Scientist: How does a binder cover a surface where a small nonpolar patch sits among hydroxyl and amide groups, next to a run of positive charges? That is the problem at this site on an excisionase family DNA binding protein from Frigoribacterium sp. PhB24.

The target sequence is MTKMLESTVGESSCTLGATEVGAQLGLSAATINAWAKTNRMPAYRIRRSWLVLRVEFEAWVASTSTVPGQSSSTWPDPLASLPPYLSLNATAKVLRVSVPTLGQMLTQGDMPHLDLGSRKRISLDALRTFLDSVRNDGPRVL

The starting minibinder, 67 residues long, is PSEEELEKYSEKDREELVDTLLESMEEQGMTVDEYMEANKEDLLKDFGEGMYEYMKRMLRERVEAQQ

The predicted pose of the binder on its target:
């Protein structure tokens, strides 16, 4: 049950940083980073930081409940709010990196992009594949 | 500006970074000065002062070349 959290969030992002996860649980970012590094929770390694998908985090929290039968049988796609093609600015916001850092990631081949002349676009499929490639070995709750 | 920081990047890599900044700046409708100030902390952290100043100069040149 996540009704209370959904109603109180001013702007919902599909990704969370360690500080934000920590704030929701009453824990330090250092604790969340340690959990990500030791595969205690599902997380994604983006450069020097850990990234968490909001829906996956909510599913993980639900999976730790001591109440029998509390788990949902379905969870929405963690990236459902994103368009099928993202701008550089939108992609950088999702991954929580600077735009030039995203540029370096594209140049290094971390994910393919579409070159539409003066504009680049990252397909949602490419973003999904990239996230899968940097996921830790945390529990699979989705 | 520090020339040593620029040497960490090939000419091709520097041009691609500038292309990325130009696209981002134009999509946000910002001037070079507005864009570089808004992103200064992140750019200094990621690339250092020499690359920051280089990227600002190159963006100015790109905008001037469009006139």
């Amino acid at each position: 049950m996540t009704k209370m959290l959904e109603s109180t969030v001013g702007e919902s992002s599909c990704t969370l940083g360690a500080t934000e996860v920590g704030a929701q649980l009453g824990l330090s970012a250092a604790t969340i980073n340690a959990w990500a590094k030791t595969n205690r929770m599902p997380a994604y390694r983006i450069r020097r930081s850990w990234l968490v998908l909001r829906v996956e985090f909510e599913a993980w929290v639900a999976s730790t409940s001591t109440v029998p039968g509390q788990s949902s049988s379905t969870w929405p796609d963690p990236l459902a709010s994103l368009p099928p093609y993202l701008s550089l600015n939108a992609t950088a916001k999702v991954l929580r990196v600077s735009v030039p850092t995203l540029g370096q990631m594209l140049t290094q081949g971390d994910m393919p992009h579409l070159d539409l002349g003066s504009r680049k676009r990252i397909s949602l499929d490419a973003l999904r594949t990239f996230l899968d490639s940097v996921r830790n070995d945390g529990p699979r709750v989705l | 500006p520090s020339e040593e920081e620029l040497e960490k990047y090939s000419e091709k890599d520097r041009e691609e970074l500038v292309d990325t900044l130009l696209e981002s700046m134009e999509e946000q409708g910002m001037t070079v000065d507005e864009y570089m100030e808004a992103n200064k902390e992140d750019l200094l952290k990621d690339f250092g002062e020499g690359m920051y100043e280089y990227m600002k100069r190159m963006l100015r040149e790109r905008v001037e070349a469009q006139q």

Colleague: The structures and binding effects all come from computer models, not measurements. At the start, the binder's second and third helices cover the target's Val99 and Pro100, while glutamates on the second helix face the target's basic strand of Arg119, Lys120 and Arg121.

Scientist: Consider E23Y. Does it raise, lower or preserve binding?

Colleague: It lowers predicted binding. The binder's Glu23 forms salt bridges with target Lys120 and Arg121 and hydrogen-bonds to the Lys120 backbone. With tyrosine, the binder cannot be placed reliably, probably because a neutral ring is a poor substitute for that carboxylate. Glu23 stays.

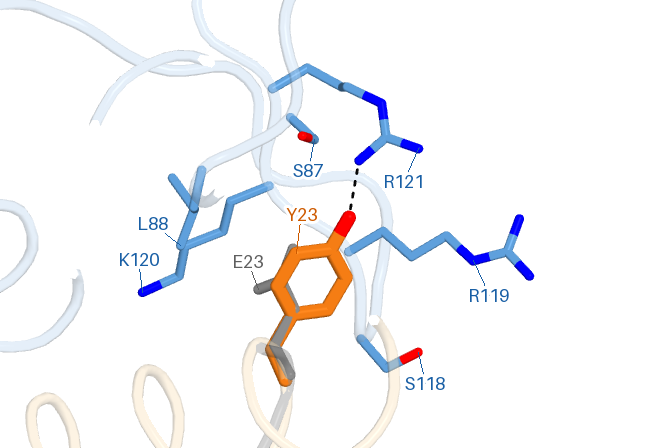
E23Y, with the old side chain gray, the new one orange, and target residues including Lys120 and Arg121 blue. These views use one predicted model apiece and draw its polar contacts as dashes; the description keeps to bonds found in a majority of the models.

Scientist: Is T20Y better, worse or the same as the starting design?

Colleague: Better, by prediction, so it becomes the baseline for further replacements. On the binder's second helix, Thr20 rests against target Val99. Tyrosine instead reaches target Gly103 and Lys120 and hydrogen-bonds to Thr107. Glycine has no side chain, which plausibly leaves room for the ring against the target's helix.

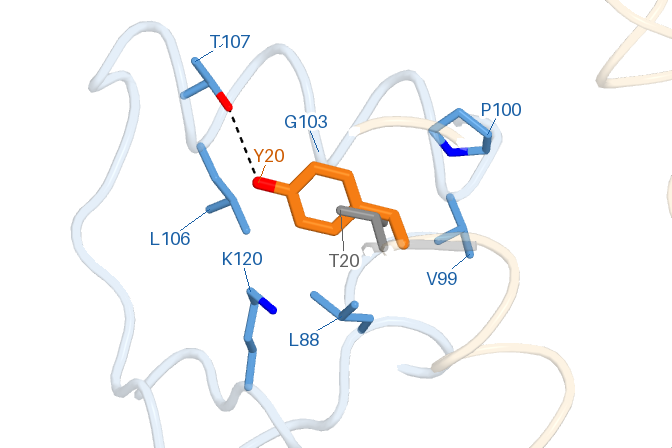
T20Y beside target Val99, Gly103, Thr107 and Lys120.

Scientist: In the model, does F47M tighten or loosen the complex?

Colleague: It loosens it. Phe47, on the binder's third helix, lies against target Pro100 and Gln104, which methionine only grazes. Binder Leu17 also moves from Pro100 to Gly103. A flat aromatic face probably covers proline better than a flexible chain does, and Phe47 is kept.

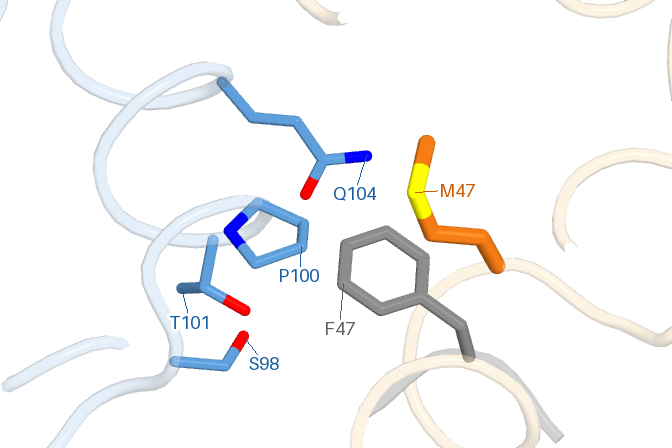
F47M beside target Pro100 and Gln104.

Scientist: Does M55F sacrifice binding strength?

Colleague: No, predicted strength is roughly preserved. From the binder's fourth helix, Met55 scarcely reaches target Pro100. Phenylalanine closes the gap, but the added contact brings no clear benefit and is not adopted.

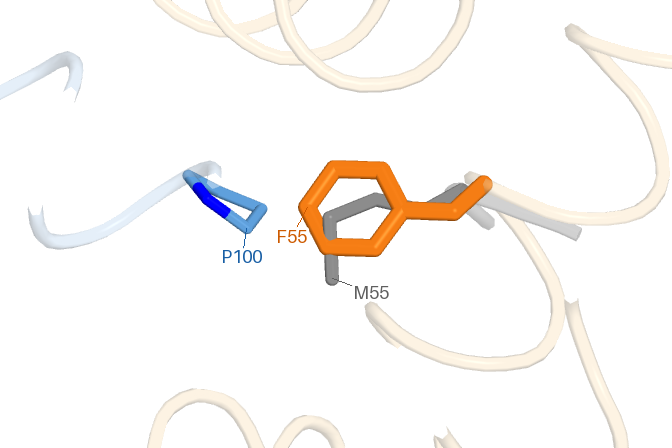
M55F beside target Pro100.

Scientist: Consider L43Y. Does binding rise, fall or hold?

Colleague: It is predicted to hold about level. Leu43, on the binder's third helix, touches target Pro100, and tyrosine keeps that contact while extending to Ser98. There seems to be room for a ring but little reward for one. The baseline is unchanged.

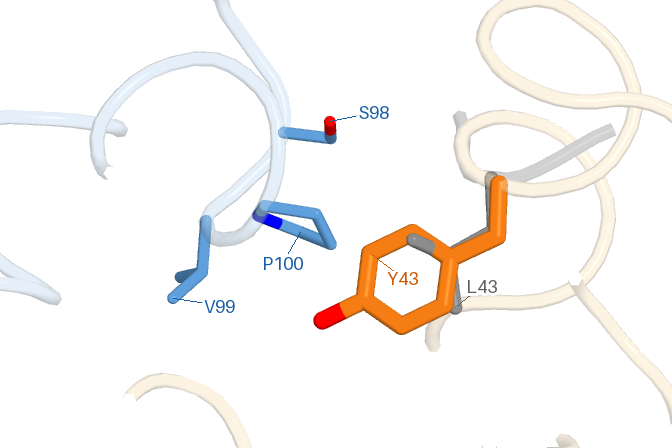
L43Y beside target Ser98 and Pro100.

Scientist: Is Y9F/L21E/E26K better, worse or the same as the baseline?

Colleague: Far worse in the prediction, with no dependable bound arrangement, so it is dropped. In the baseline, the binder's loop residue Tyr9 brushes target Gln104, Leu21 covers target Pro100, and Glu26 pairs with target Arg119. Putting a charge against proline and facing arginine with lysine could both hurt, but this round cannot separate the replacements.

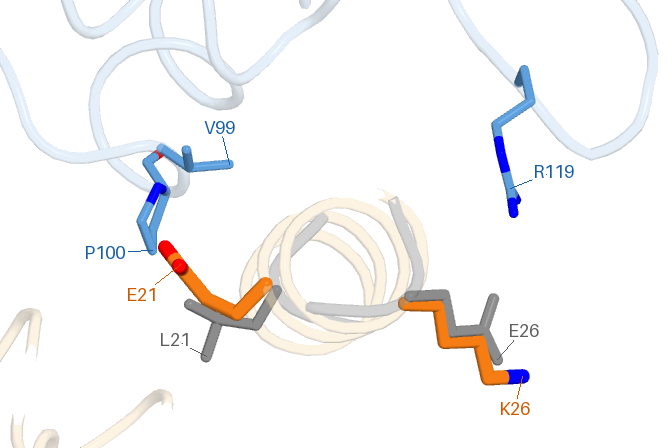
L21E/E26K overlaid on the earlier design's pose, with target Val99, Pro100 and Arg119.

Scientist: Does Q28E/D46Q/F47M tighten or loosen the modelled complex?

Colleague: It loosens it, and is set aside. Binder Glu28 keeps glutamine's hydrogen bond to target Asn89 but loses the packing. Gln46 bonds to target Thr101, where aspartate also reached Ser98, and Met47 touches target Pro100 but not Gln104. Binder Glu27 also trades its salt bridges for bonds to target Ser87 and Asn89. F47M is unfavorable alone, so it may contribute here.

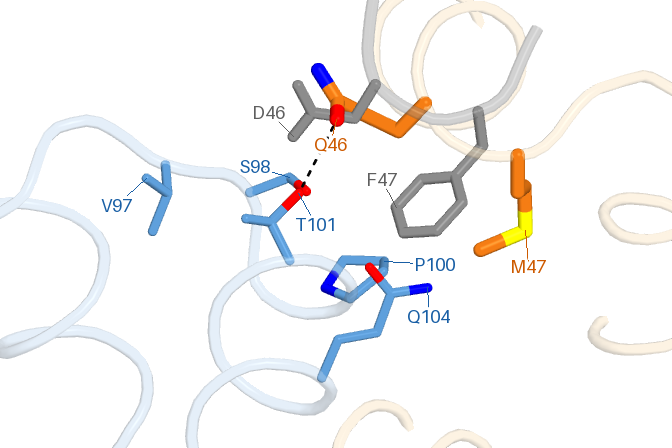
D46Q/F47M beside target Ser98, Pro100, Thr101 and Gln104.

Scientist: Does L17V/L21P/E23K sacrifice binding strength?

Colleague: Yes, the predicted loss is large, and no convincing pose emerges. Binder Leu17 and Leu21 both cover target Pro100 in the baseline. Valine has less reach, proline tends to disrupt a helix, and lysine brings positive charge to the target's basic strand. Any of these could matter, and none is kept.

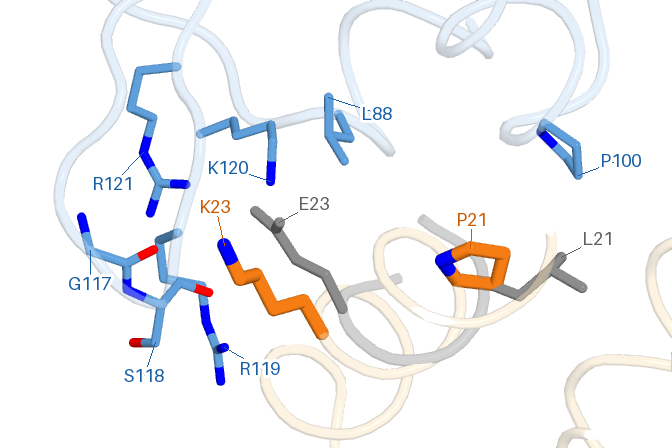
L21P/E23K overlaid on the earlier design's pose, with target Pro100, Arg119, Lys120 and Arg121.

Scientist: How does Y20S/K45E/F47Y compare with the baseline?

Colleague: It is predicted to be worse, and is discarded. Binder Ser20 still touches target Lys120 but gives up Gly103 and Thr107. Tyr47 retains the ring's packing and adds hydrogen bonds to the target backbone at Pro100 and Gln104, while binder position 45 has no lasting contact either way. Losing the Tyr20 ring is a plausible cost, though the pose also shifts.

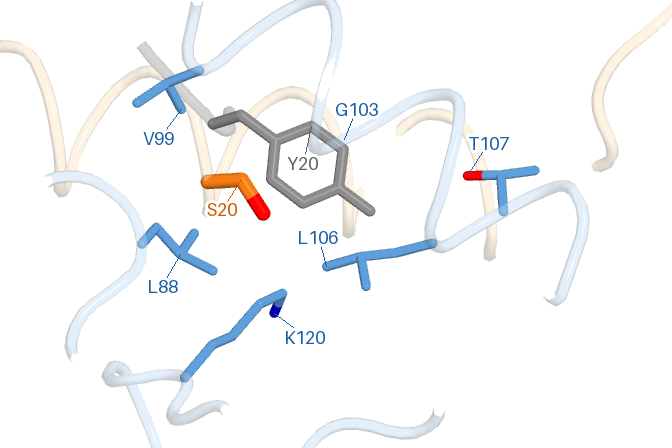
Y20S beside target Gly103, Thr107 and Lys120.

Scientist: Is Q28L/L43I/K45M better, worse or the same?

Colleague: Far better in the model, and all three enter the baseline. Binder Leu28 lies against target Asn89 without glutamine's hydrogen bond, Ile43 keeps the contact with target Pro100, and Met45 just brushes target Arg48. Elsewhere, binder Tyr9 gains a hydrogen bond to Gln104 and Tyr20 reaches His113, while Glu23 loses its salt bridge to Lys120. The binder may sit more favorably overall, but these contacts do not readily explain so large a gain or single out one replacement.

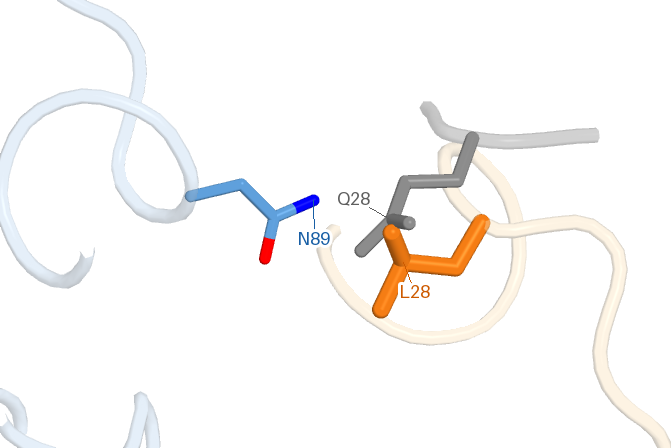
Q28L beside target Asn89.

Scientist: In the model, does E23N tighten or loosen the complex?

Colleague: It loosens it, so Glu23 stays. The binder's asparagine touches target Lys120 and bonds to the Ser118 backbone, but gives up the Lys120 backbone bond and the Arg121 salt bridge. Binder Glu27 turns from target Asn89 to Arg119 and Arg121, apparently without making up for the shorter, neutral side chain.

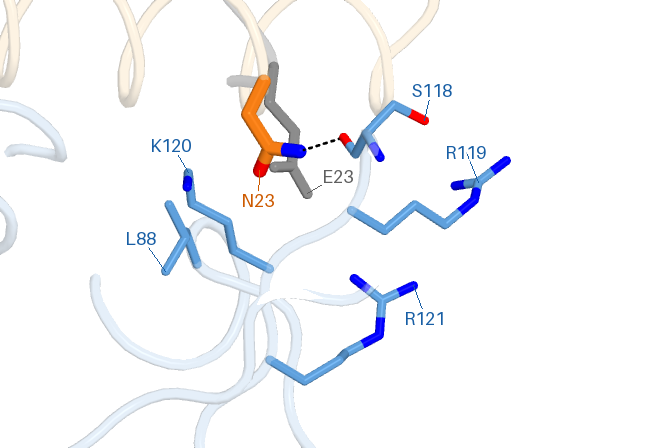
E23N beside target Ser118, Lys120 and Arg121.

Scientist: Does E23W sacrifice binding strength?

Colleague: Yes, predicted strength falls sharply, and it is rejected. Tryptophan spreads over target Leu88, Ser118 and Lys120 but makes neither of glutamate's polar links. Binder Tyr9, Leu17 and Tyr20 lose contacts too. Nonpolar bulk seems unable to stand in for charge at this strand.

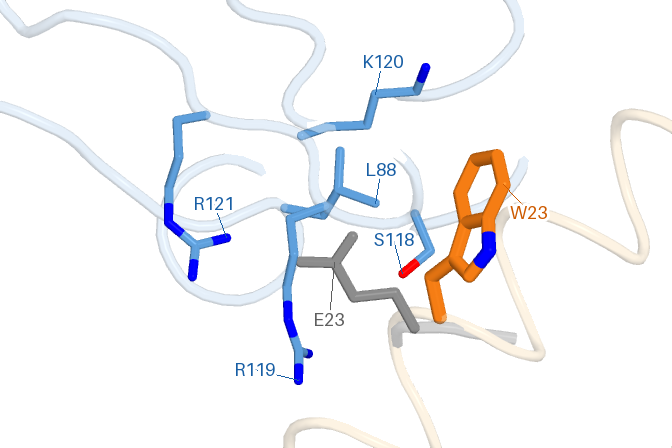
E23W beside target Leu88, Ser118, Lys120 and Arg121.

Scientist: Consider Y9H. Does it raise, lower or preserve binding?

Colleague: It lowers computed binding. The binder's Tyr9 hydrogen-bonds to target Gln104, whereas histidine, perhaps too short, finds no steady partner. The backbone of binder Asp46 also loses its bond to Gln104. Tyr9 remains.

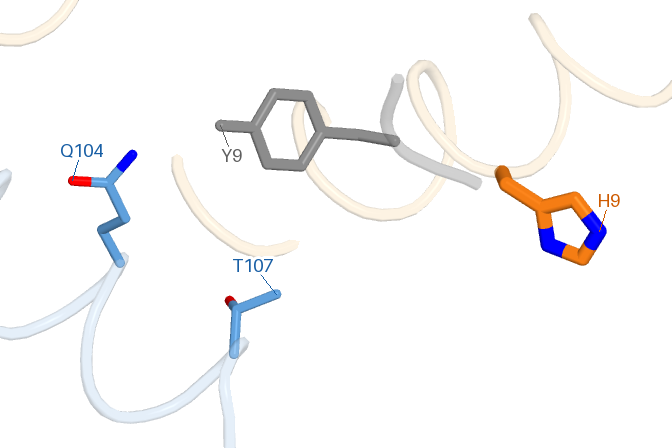
Y9H with target Gln104 and Thr107.

Scientist: Is D46T better, worse or the same as the baseline?

Colleague: Better, by prediction, and it is carried forward. On the binder's third helix, Asp46 has a salt bridge to target Arg47 and hydrogen bonds to Thr101 and Gln104. Threonine keeps only the packing against Gln104, but binder Asp42 now bonds to Thr101. That handover may help, although the contacts alone leave the gain unexplained.

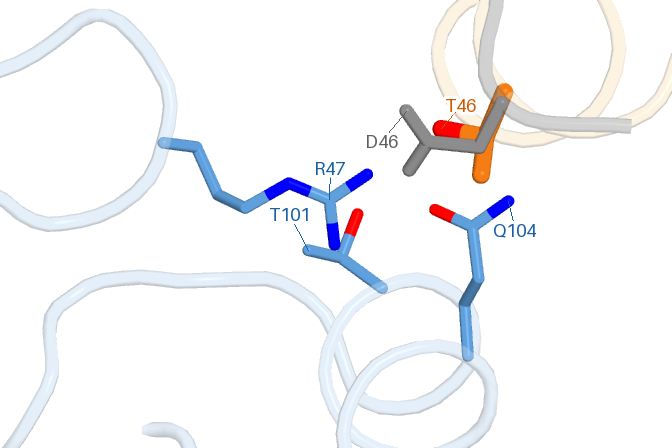
D46T beside target Arg47, Thr101 and Gln104.

Scientist: Does D42K tighten or loosen the modelled complex?

Colleague: It loosens it greatly, leaving the binder's placement uncertain. Binder Asp42 hydrogen-bonds to target Ser98 and Thr101. A short carboxylate can accept bonds from such residues, while lysine's long, positive side chain cannot, which likely explains the loss. Asp42 is retained.

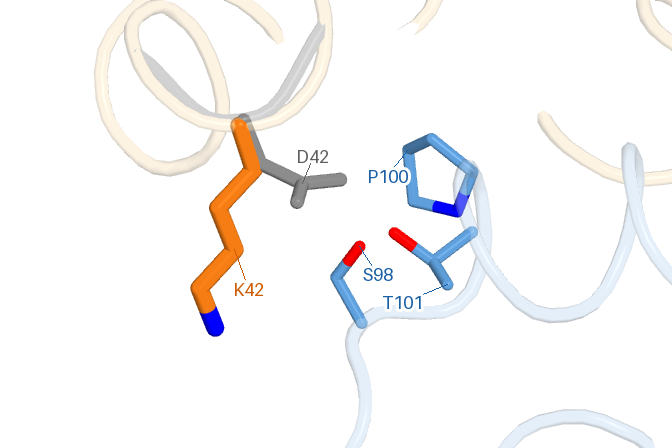
D42K overlaid on the earlier design's pose, with target Ser98, Pro100 and Thr101.

Scientist: Does L28E/T46D/F47M sacrifice binding strength?

Colleague: Yes, in the prediction, so the baseline stands. Binder Glu28 adds a hydrogen bond to target Asn89, and Met47 still meets target Pro100 and Gln104. Asp46 pairs with target Arg47 and Arg48 and takes the Thr101 bond from binder Asp42. Added polar links are thus no guarantee of improvement. Earlier rounds favor Thr46 and Phe47 individually, so losing either may contribute.

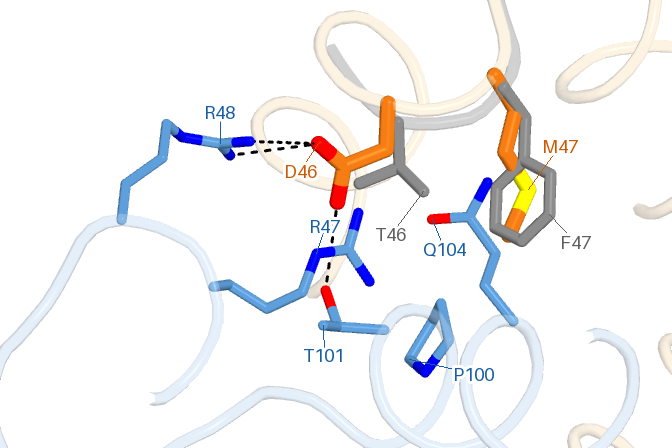
T46D/F47M beside target Arg47, Arg48, Pro100, Thr101 and Gln104.

Scientist: Consider L21M/E27Y/F47W. Does binding rise, fall or hold?

Colleague: Predicted binding falls steeply, with no trustworthy pose, and none of these is kept. In the baseline, binder Leu21 and Phe47 cover target Pro100, and Glu27 hydrogen-bonds to target Asn89. Longer or bulkier side chains may crowd that fit, but their separate effects are unknown.

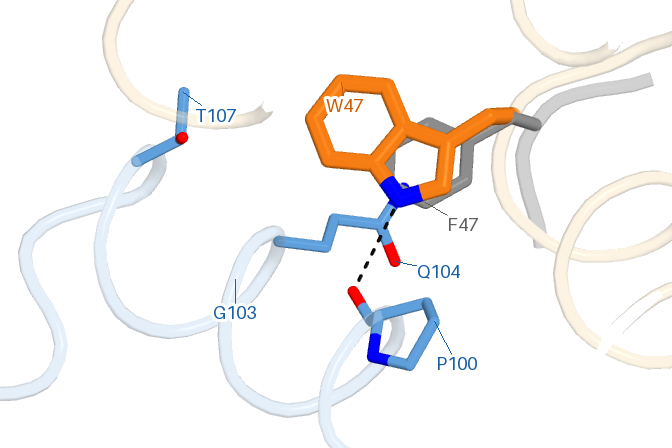
F47W with target Pro100, Gly103, Gln104 and Thr107.

Scientist: Is E23R better, worse or the same as the baseline?

Colleague: Worse in the model, so glutamate remains. Arginine leans on target Ser118, without the Lys120 backbone bond or the Arg121 salt bridge. Binder Asp19 picks up a salt bridge to Lys120, which apparently does not offset the missing carboxylate at position 23.

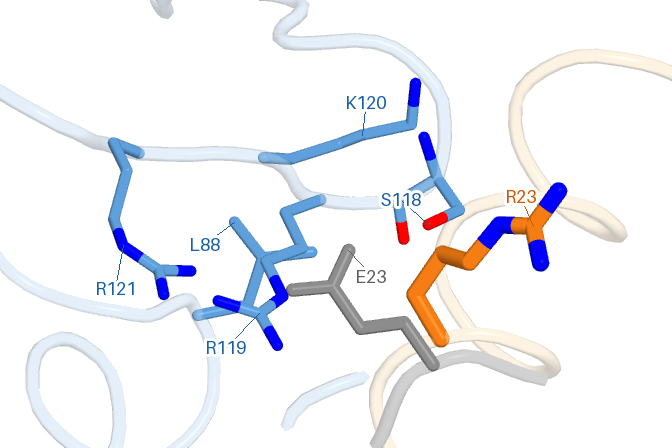
E23R beside target Ser118, Lys120 and Arg121.

Scientist: In the model, does S24D tighten or loosen the complex?

Colleague: It loosens it, and is not adopted. The binder's Ser24 hydrogen-bonds to target Asn89 through both side chain and backbone, and touches Val99. Aspartate keeps only the Val99 contact, and binder Glu27 and Leu28 lose Asn89 as well. A small, neutral hydroxyl probably lets this end of the helix approach closely.

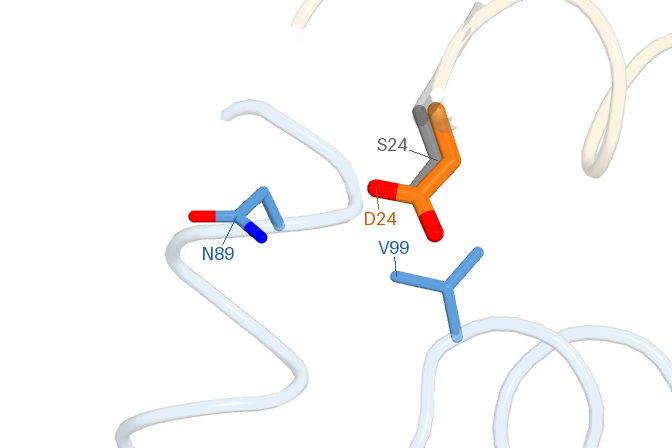
S24D beside target Asn89 and Val99.

Scientist: Which design comes out best overall?

Colleague: The one carrying T20Y/Q28L/L43I/K45M/D46T. It is predicted to bind far better than the start, and its interface is modelled with confidence.

Its sequence is PSEEELEKYSEKDREELVDYLLESMEELGMTVDEYMEANKEDILMTFGEGMYEYMKRMLRERVEAQQ

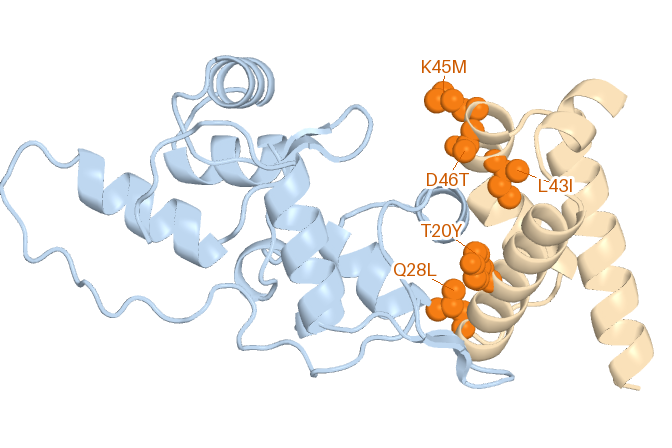
The whole final complex, with the target pale blue, the binder pale orange, and side chains that differ from the start as orange spheres.

Scientist: What does this target want from a binder?

Colleague: The predictions favor nonpolar cover over target Pro100, supplied by binder Leu21, Ile43 and the ring of Phe47. They also favor a large aromatic at binder position 20, where tyrosine lies against target Leu88, Gly103, Leu106, His113 and Lys120.

Around that core, they favor well-placed polar groups on the binder: Glu23 for the target's basic strand, a small Ser24 for Asn89, Asp42 for Ser98 and Thr101, and Tyr9 for Gln104. Threonine is preferred to aspartate at binder position 46, while Leu28, Ile43 and Met45 are supported only as a set.

They argue against neutral or positive replacements for the binder's Glu23, and against lysine at 42, aspartate at 24, histidine at 9 and methionine at 47. Extra rings at 43 or 55 bring no clear predicted gain, so a new contact is not by itself a reason to keep a replacement.